# Shaping a minibinder against shikimate kinase

An arginine sat in a loop near the start of the target chain, offering a binder both a positive charge and a long flank to lean against. Our target was shikimate kinase from the Microgenomates group, and our starting point was a helical minibinder of 76 residues.

Target sequence: MNIVLIGMRGAGKTTVAKLLSKKLQKEVLETDDFIAKKAGMTIAEIVLMKGWDYFRDVETEVIADISKKDNVIISCGGGVVIRPKNIDLLKQNGKIFWLQVSVATLLNRIGHDQNRPSLTGKPQKEDMEETLKKRYTLYKNASNVSIDTEKLTKKEVAQKIIDSLWK

Starting binder: MSAEERHRLILRNGASFVAEELEEQEAMGVEIPSDDEGLKLVLEKYPILPKLLKPEELLEAVKKERARRRRERAAQ

Folding the sequences together gives this model.
């Protein structure tokens, strides 16, 4: 069974994957590295030269190949959840852990905008709330286990994942 | 494909890339005060962007793309 890490960039997926690798003696496969290698260019170059659809196609191909492995740690890009097929493939032989930033903290940050003048139009505030809601739903639906990472060290996150494997 | 067609494609893809980066930052709770400020941050992070696209041209494309995404979300 594979251990699969999903979540937004900056959630600590790479660091947690390395800690798990050391403790469990399992290889880490970073999906973005395989995408870049397969395309022969950086992720930014792929998107600029070929577009998001091409990037997503290469990502799905990489997921199809990597998901066939066993006993590895798969660290996914932040957008892996956009295509349900990626999640279906990863779940065939893997348990998906969502490394999330605290929902309460994100909601509190949005709520603090009420200290601004009432006359300021804030289309970007509404976009933030809708963006958070959409991404939260995608990650929640994709994952088997959610790990709230806000008040935890990377070592504590890794240990929570290990403890969940025994349940 | 002509040089002009290639430039328009890279510009459209660049605007989409910047918009996605800004949405990801916003989803992490980062406040982006304006598209101008957001673009400056993304250009520093991705030096390939100013190598291929003039910042003023990219800014206009980013504004259009972000407006399009807001309309699309409002319609859902």
């Amino acid at each position: 069974m594979n251990i699969v890490l999903i979540g937004m960039r900056g959630a600590g997926k790479t660091t947690v994957a390395k800690l798990l690798s050391k403790k469990l003696q399992k290889e880490v496969l970073e999906t973005d590295d395989f995408i870049a290698k397969k395309a022969g260019m950086t992720i930014a170059e792929i998107v600029l030269m070929k577009g998001w659809d091409y990037f997503r196609d290469v990502e799905t191909e990489v997921i199809a190949d990597i998901s066939k492995k066993d006993n590895v740690i798969i660290s996914c890009g932040g957008g892996v959840v956009i295509r349900p097929k990626n999640i279906d493939l990863l779940k065939q032989n893997g348990k998906i852990f969502w490394l999330q930033v605290s929902v309460a903290t994100l909601l509190n940050r949005i709520g603090h905008d009420q200290n601004r003048p009432s006359l300021t139009g804030k289309p970007q505030k509404e976009d933030m709330e809708e963006t958070l809601k959409k991404r939260y739903t995608l990650y929640k639906n994709a994952s088997n286990v959610s790990i709230d990472t806000e008040k935890l060290t990377k070592k504590e996150v890794a240990q929570k994942i290990i403890d969940s494997l025994w349940k | 494909m002509s040089a002009e067609e290639r430039h328009r494609l890279i510009l459209r893809n660049g605007a989409s890339f910047v918009a996605e980066e800004l949405e990801e930052q916003e989803a992490m709770g980062v406040e982006i005060p304006s598209d101008d400020e957001g673009l400056k941050l993304v250009l520093e992070k991705y030096p390939i962007l100013p190598k291929l696209l003039k910042p003023e041209e990219l800014l206009e494309a980013v504004k259009k793309e972000r407006a399009r995404r807001r309309r699309e979300r409002a319609a859902q």

That arginine was the target's Arg9. The binder's first helix ran past it, between a target patch around Val47, Leu48 and Trp52 and another around Met8 and Met128. The binder's fourth helix reached the target's Asp127.

All structures and binding effects here were computed from modelled interfaces, and none was measured. Each variant carried replacements in the binder and was compared with the reference, the best design up to that point.

## Phe17Leu, Ala27Pro and Ile48Val

With Phe17Leu, Ala27Pro and Ile48Val swapped in, the design ended up a weaker predicted binder. Leu17 kept the phenylalanine's target partners, Ala44, Val47 and Trp52. Pro27 reached beyond the target's Met8 to Met128 and Leu132, while Val48 added the target's Glu45 to its contact with Leu48. So the contacts did not explain the decline. Proline may have strained the first helix, but it was never tested alone.

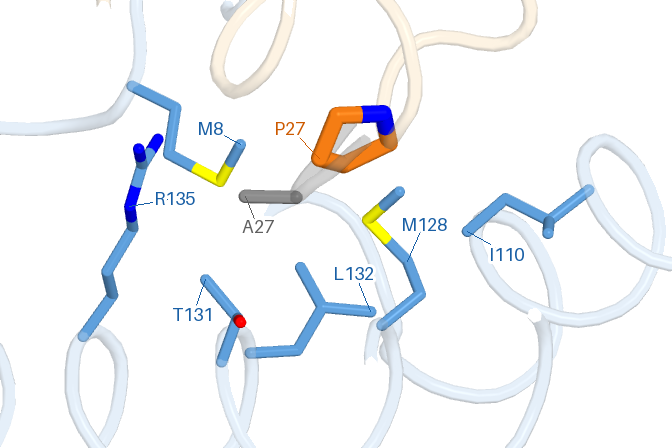
Ala27Pro near the target's Met8, Met128 and Leu132, with the old side chain gray, the new one orange and target residues blue. These views use one predicted model apiece and draw its polar contacts as dashes; the description keeps to bonds found in a majority of the models.

## Arg73Lys

Here is what Arg73Lys did: it lowered predicted affinity. The arginine had rested against the target's Asp127 and Glu130 and formed a salt bridge with Asp127. Lysine made only a hydrogen bond to the target's Thr131, and the binder's Arg70 also lost its bridge to Asp127. Positive charge alone was apparently not enough, perhaps because arginine's broad guanidinium group suited this surface better.

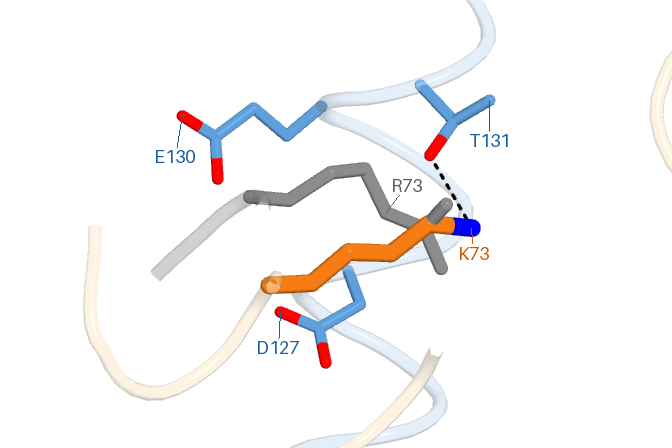
Arg73Lys beside the target's Asp127, Glu130 and Thr131.

## Glu21Asp

For the Glu21Asp variant, the modelled interface bound better, and this became the reference. Both acids formed a salt bridge with the target's Arg9, so the differences lay elsewhere. The binder's Ile48 gained the target's Glu45, and its Arg73 gained packing and a hydrogen bond with Thr131. Meanwhile, the binder's Glu24 stopped leaning on Arg9, and Arg70 lost its bridge to Asp127. I would infer a small resettling of the interface, with no clear preference for a shorter acid.

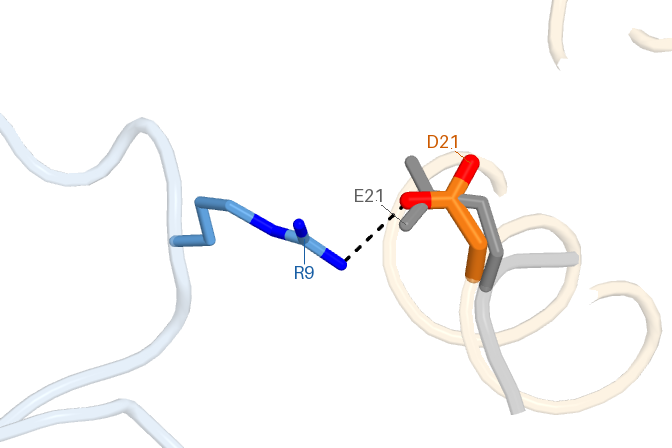
Glu21Asp beside the target's Arg9.

## Ser16Asn, Phe17Glu and Glu31Lys

The predicted change in binding for Ser16Asn, Phe17Glu and Glu31Lys was a large decrease, with no reliable bound arrangement. In the reference, Ser16 had hydrogen-bonded to the target's Trp52, and Phe17 had covered Ala44, Val47 and Trp52. Glu31 had only grazed the target's Arg109, His112 and Asp113. A carboxylate against a nonpolar patch was a plausible culprit, though any of the replacements could have contributed.

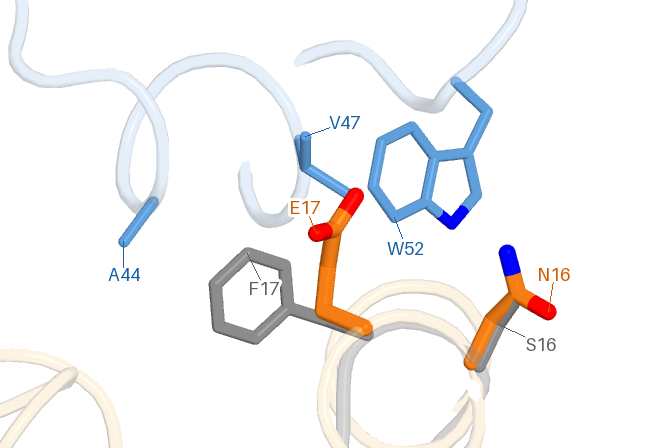
Phe17Glu and Ser16Asn, overlaid on the earlier design's pose, near the target's Ala44, Val47 and Trp52.

## Asn13Tyr, Ile32Gln and Asp35Tyr

Swapping in Asn13Tyr, Ile32Gln and Asp35Tyr left a far weaker predicted binder, whose placement was uncertain. Asn13 had lain against the target's Leu48 and hydrogen-bonded to the backbone of Val47 and Leu48. Ile32 had bonded through its own backbone to the target's Arg116, while Asp35 had no lasting partner. A bulky tyrosine probably could not reproduce the asparagine's close polar fit, but its share of the loss remained unknown.

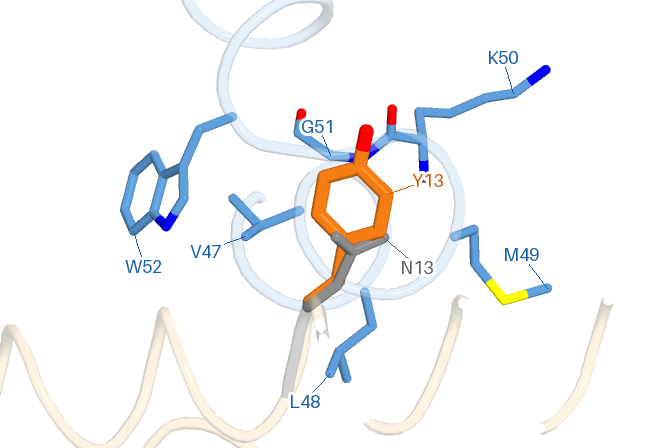
Asn13Tyr, superimposed on the earlier design's pose, beside the target's Val47, Leu48 and Trp52.

## Glu26Lys, Lys45Ala and Arg73Ala

Together, Glu26Lys, Lys45Ala and Arg73Ala sharply lowered predicted affinity. Lys26 still touched the target's Met128, as the glutamate had. Ala45 removed a positive charge near the target's Arg9, which in principle should have relieved repulsion. Ala73, however, gave up the salt bridge to Asp127 and both the hydrogen bond and packing with Thr131. That was the most visible loss, and it agreed with the earlier lysine result.

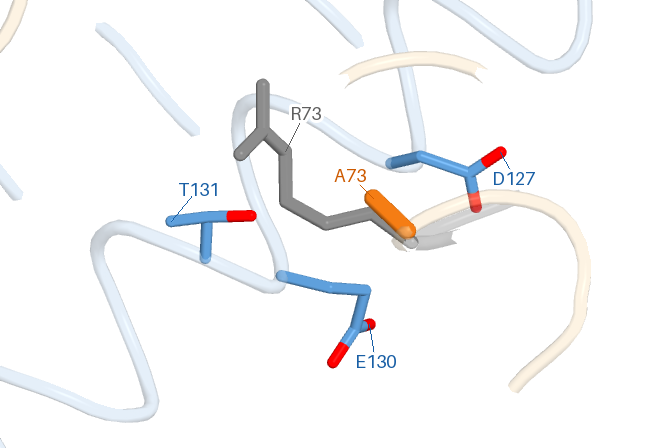
Arg73Ala near the target's Asp127, Glu130 and Thr131.

## Ala74Glu

For the Ala74Glu variant, the interface was predicted to bind worse. Neither side chain held a consistent contact with the target, so the contacts offered no explanation. The target's Asp127 and Glu130 were in the neighborhood, and repulsion from an added acid was one possibility.

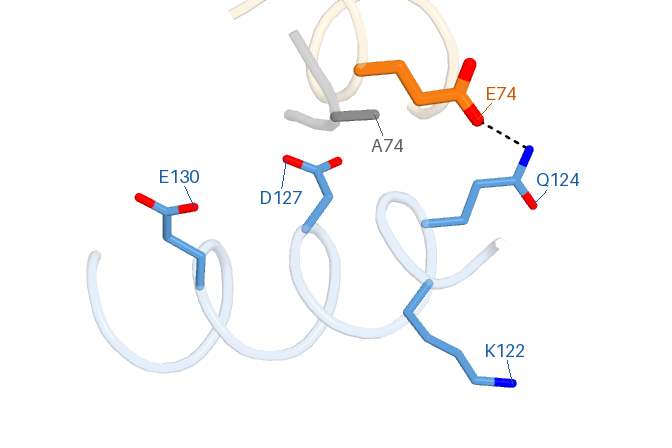
Ala74Glu with the target's Lys122, Gln124, Asp127 and Glu130.

## Phe17Lys and Ser34Asp

The computed effect of Phe17Lys and Ser34Asp was a steep drop in binding, and the complex could not be modelled with confidence. Ser34 had made no regular contact, whereas Phe17 had sat against the target's Ala44, Val47 and Trp52. Both charge signs at position 17 had now accompanied a large loss. This suggested a need for a nonpolar side chain, although neither charge was tested alone.

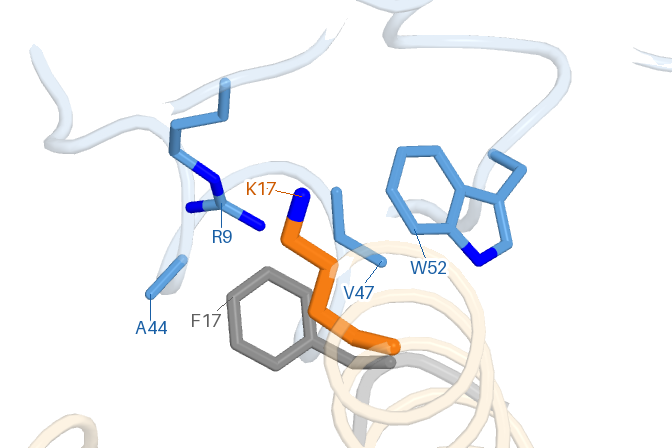
Phe17Lys, overlaid on the earlier design's pose, near the target's Arg9, Ala44, Val47 and Trp52.

## Glu24Gln, Ile32Gln and Arg73Gln

With Glu24Gln, Ile32Gln and Arg73Gln in place, the design was a much weaker predicted binder, lacking any dependable docking position. Glu24 had formed a salt bridge with the target's Arg9, and Arg73 with Asp127. Glutamine can make hydrogen bonds, but it could preserve neither charge pair. Ile32, whose backbone had bonded to the target's Arg116, changed too, so the causes could not be separated.

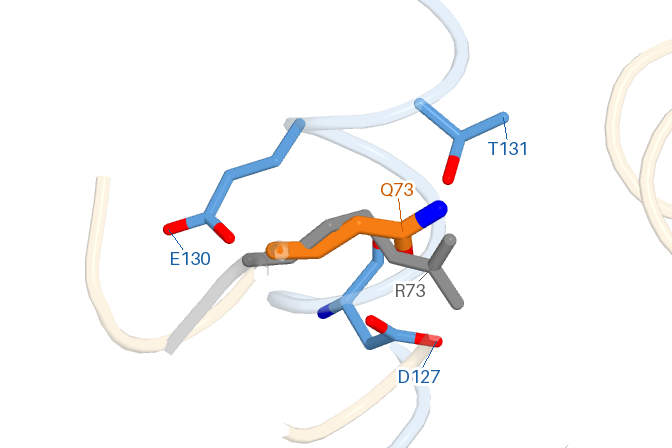
Arg73Gln, placed on the earlier design's pose, near the target's Asp127, Glu130 and Thr131.

## Gly14Ile

Gly14Ile on its own greatly lowered predicted affinity and left the binding geometry unresolved. The glycine had only brushed the target's Leu48, so it looked like a minor residue. Its value probably lay in its size. A branched side chain there could have crowded Leu48 or disturbed the packing of the binder's own helices.

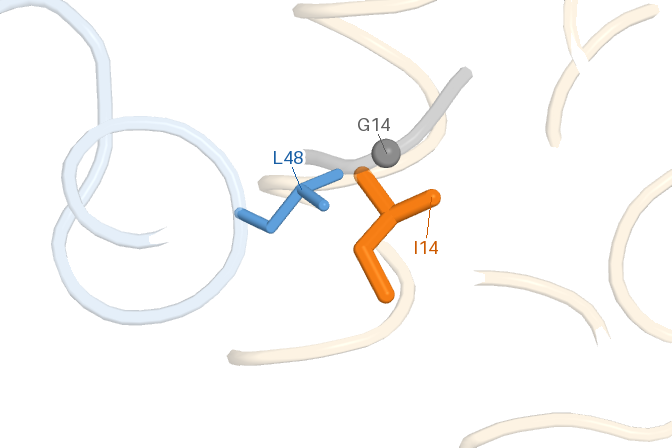
Gly14Ile beside the target's Leu48.

## Lys45Asp, Arg70Tyr and Ala74Thr

For the Lys45Asp, Arg70Tyr and Ala74Thr variant, the modelled interface bound worse. Asp45 removed the like charge near the target's Arg9 but found no stable partner, and Thr74, like the alanine, had none. Tyr70 kept the arginine's contact with the target's Asp127 and added Lys122, while the binder's Arg73 lost its packing against Thr131. Removing a positive charge beside Asp127 may have cost more than the ring contributed.

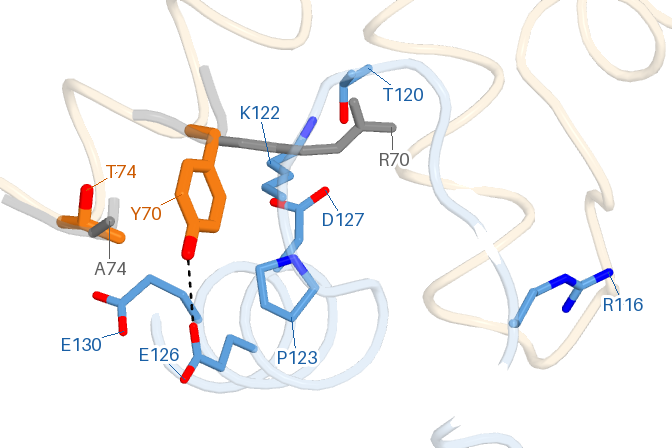
Arg70Tyr and Ala74Thr near the target's Thr120, Lys122 and Asp127.

## Ala27Tyr and Leu52Trp

The predicted change for Ala27Tyr and Leu52Trp was a large decrease in binding, with no trustworthy model of the complex. Ala27 had touched the target's Met8, and Leu52 the target's Leu48. Both replacements added considerable bulk. Tryptophan might have crowded its patch, or tyrosine's hydroxyl might have lacked room or a partner; this variant could not distinguish them.

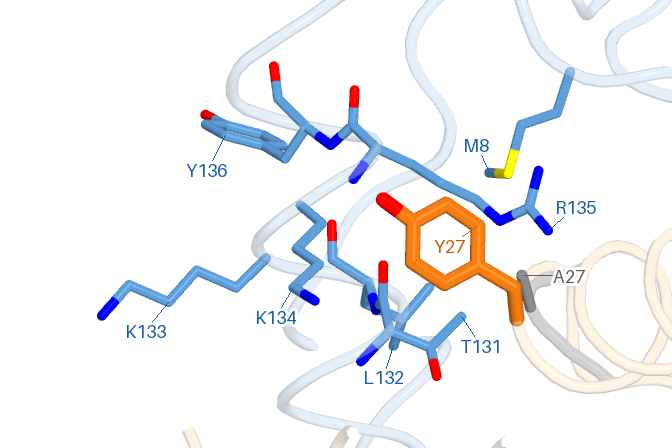
Ala27Tyr, overlaid on the earlier design's pose, near the target's Met8, Thr131, Leu132 and Arg135.

## Met28Gln

Swapping in Met28Gln produced a far weaker predicted binder. Methionine had nestled against the target's Met8, Gly10 and Val101. Glutamine lost these partners, lying instead against Arg9 and hydrogen-bonding to its backbone, with a backbone hydrogen bond to the target's Arg109 as well. The binder's Leu52 also picked up the target's Met49. The polar bonds apparently did not repay the loss of nonpolar packing.

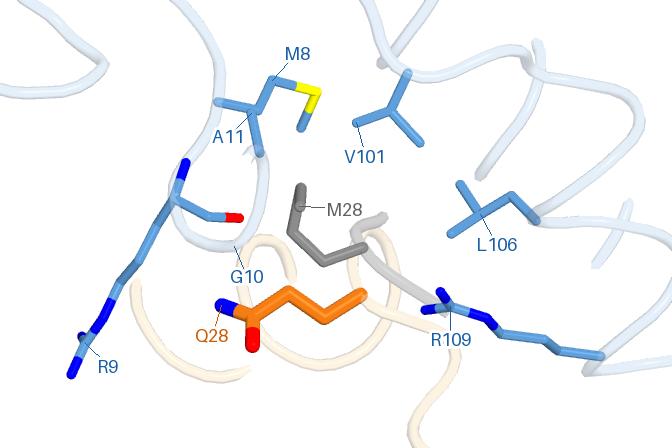
Met28Gln among the target's Met8, Arg9, Gly10, Val101 and Arg109.

## Glu26Ile and Ala27Phe

Here is what Glu26Ile and Ala27Phe did: they raised predicted affinity, and both entered the reference. Ile26 kept the glutamate's contact with the target's Met128, now with a nonpolar side chain. Phe27 retained Met8 and extended to the target's Leu132. Better coverage of this greasy patch was a likely reason, with the credit belonging to the pair. The ring's fit also suggested that size at position 27 had not alone undone the tyrosine variant.

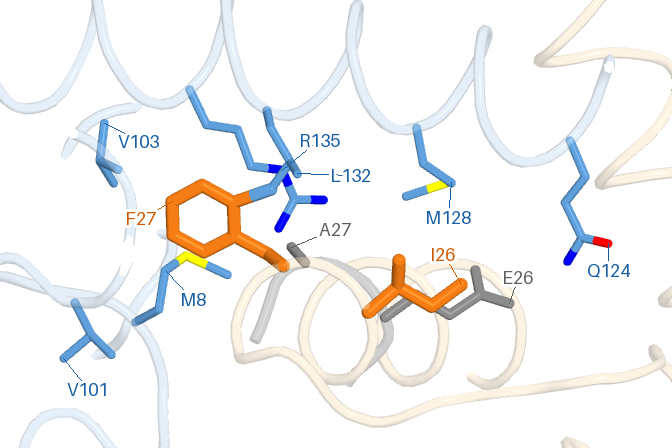
Ala27Phe and Glu26Ile near the target's Met8, Met128 and Leu132.

## Asp21Glu, Glu31Val and Lys63Arg

For the Asp21Glu, Glu31Val and Lys63Arg variant, the interface was predicted to bind better, and all three were carried forward. Position 21 returned to glutamate and kept its bridge to the target's Arg9. Positions 31 and 63 had no persistent target contact before or after. The binder's Glu24 regained its packing against Arg9 and formed a salt bridge with the target's Arg135, while Met28 lost Gly10. The benefit seemed indirect, and no single replacement could claim it.

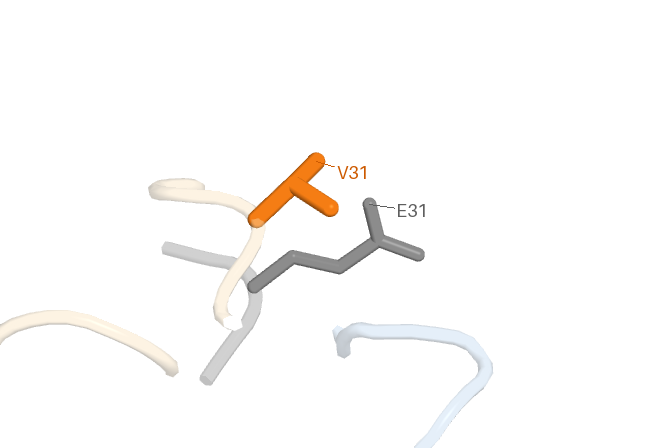
Glu31Val, with no target residue close enough to be drawn.

## Phe27Leu, Ser34Tyr and Arg73Asn

The computed change in binding for Phe27Leu, Ser34Tyr and Arg73Asn was a decrease. Leu27 kept the target's Met8, Met128, Leu132 and Arg135, but lost Thr131, which phenylalanine had by then reached. Asn73 traded the arginine's bonds with Asp127 and Thr131 for a hydrogen bond to the target's Lys134. The binder's Tyr34, Pro33 and Arg70 newly touched the target's Leu119, Arg116 and Thr120, respectively. These gains apparently could not offset the smaller side chains at 27 and 73.

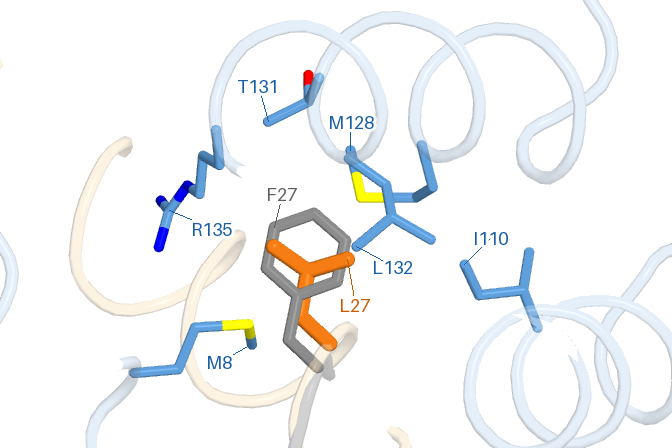
Phe27Leu among the target's Met8, Met128, Thr131, Leu132 and Arg135.

## The resulting design

The best design overall was the Asp21Glu, Glu31Val and Lys63Arg variant. It differed from the start by Glu26Ile, Ala27Phe, Glu31Val and Lys63Arg. Its predicted binding was far better than the start's, and its interface was modelled with confidence.

Final binder: MSAEERHRLILRNGASFVAEELEEQIFMGVVIPSDDEGLKLVLEKYPILPKLLKPEELLEAVRKERARRRRERAAQ

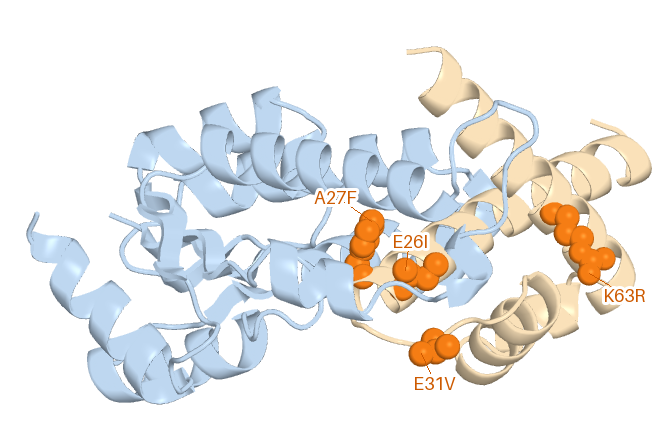
The whole final complex, with the target pale blue, the binder pale orange and side chains that differ from the start shown as orange spheres.

## What the target wanted from a binder

The predictions favored a first helix with nonpolar side chains at two sites. Binder Phe17 covered the target's Ala44 and Val47, while Phe27 spanned Met8, Met128 and Leu132. Beside it, Ile26 finished against the target's Ile110 and Met28 against Arg9. Close to Phe17, the binder kept small polar residues: Asn13 for the target backbone at Val47 and Leu48, and Ser16 for Trp52. The binder's Ile48, Leu49 and Leu52 covered the target's Leu48 and Met49.

The favored designs also matched charges, with either acid at binder position 21 for the target's Arg9, and glutamates at 20, 23 and 24 for Arg135. On the fourth helix, Arg73 engaged the target's Asp127 and Thr131, and every variant that replaced it fared worse.

The clearest things to avoid, each predicted to weaken binding on its own, were isoleucine at 14, glutamine at 28, lysine at 73 and glutamate at 74. Charge at 17, tyrosine at 13, proline or tyrosine at 27 and tryptophan at 52 were also suspect, though only ever seen alongside other replacements.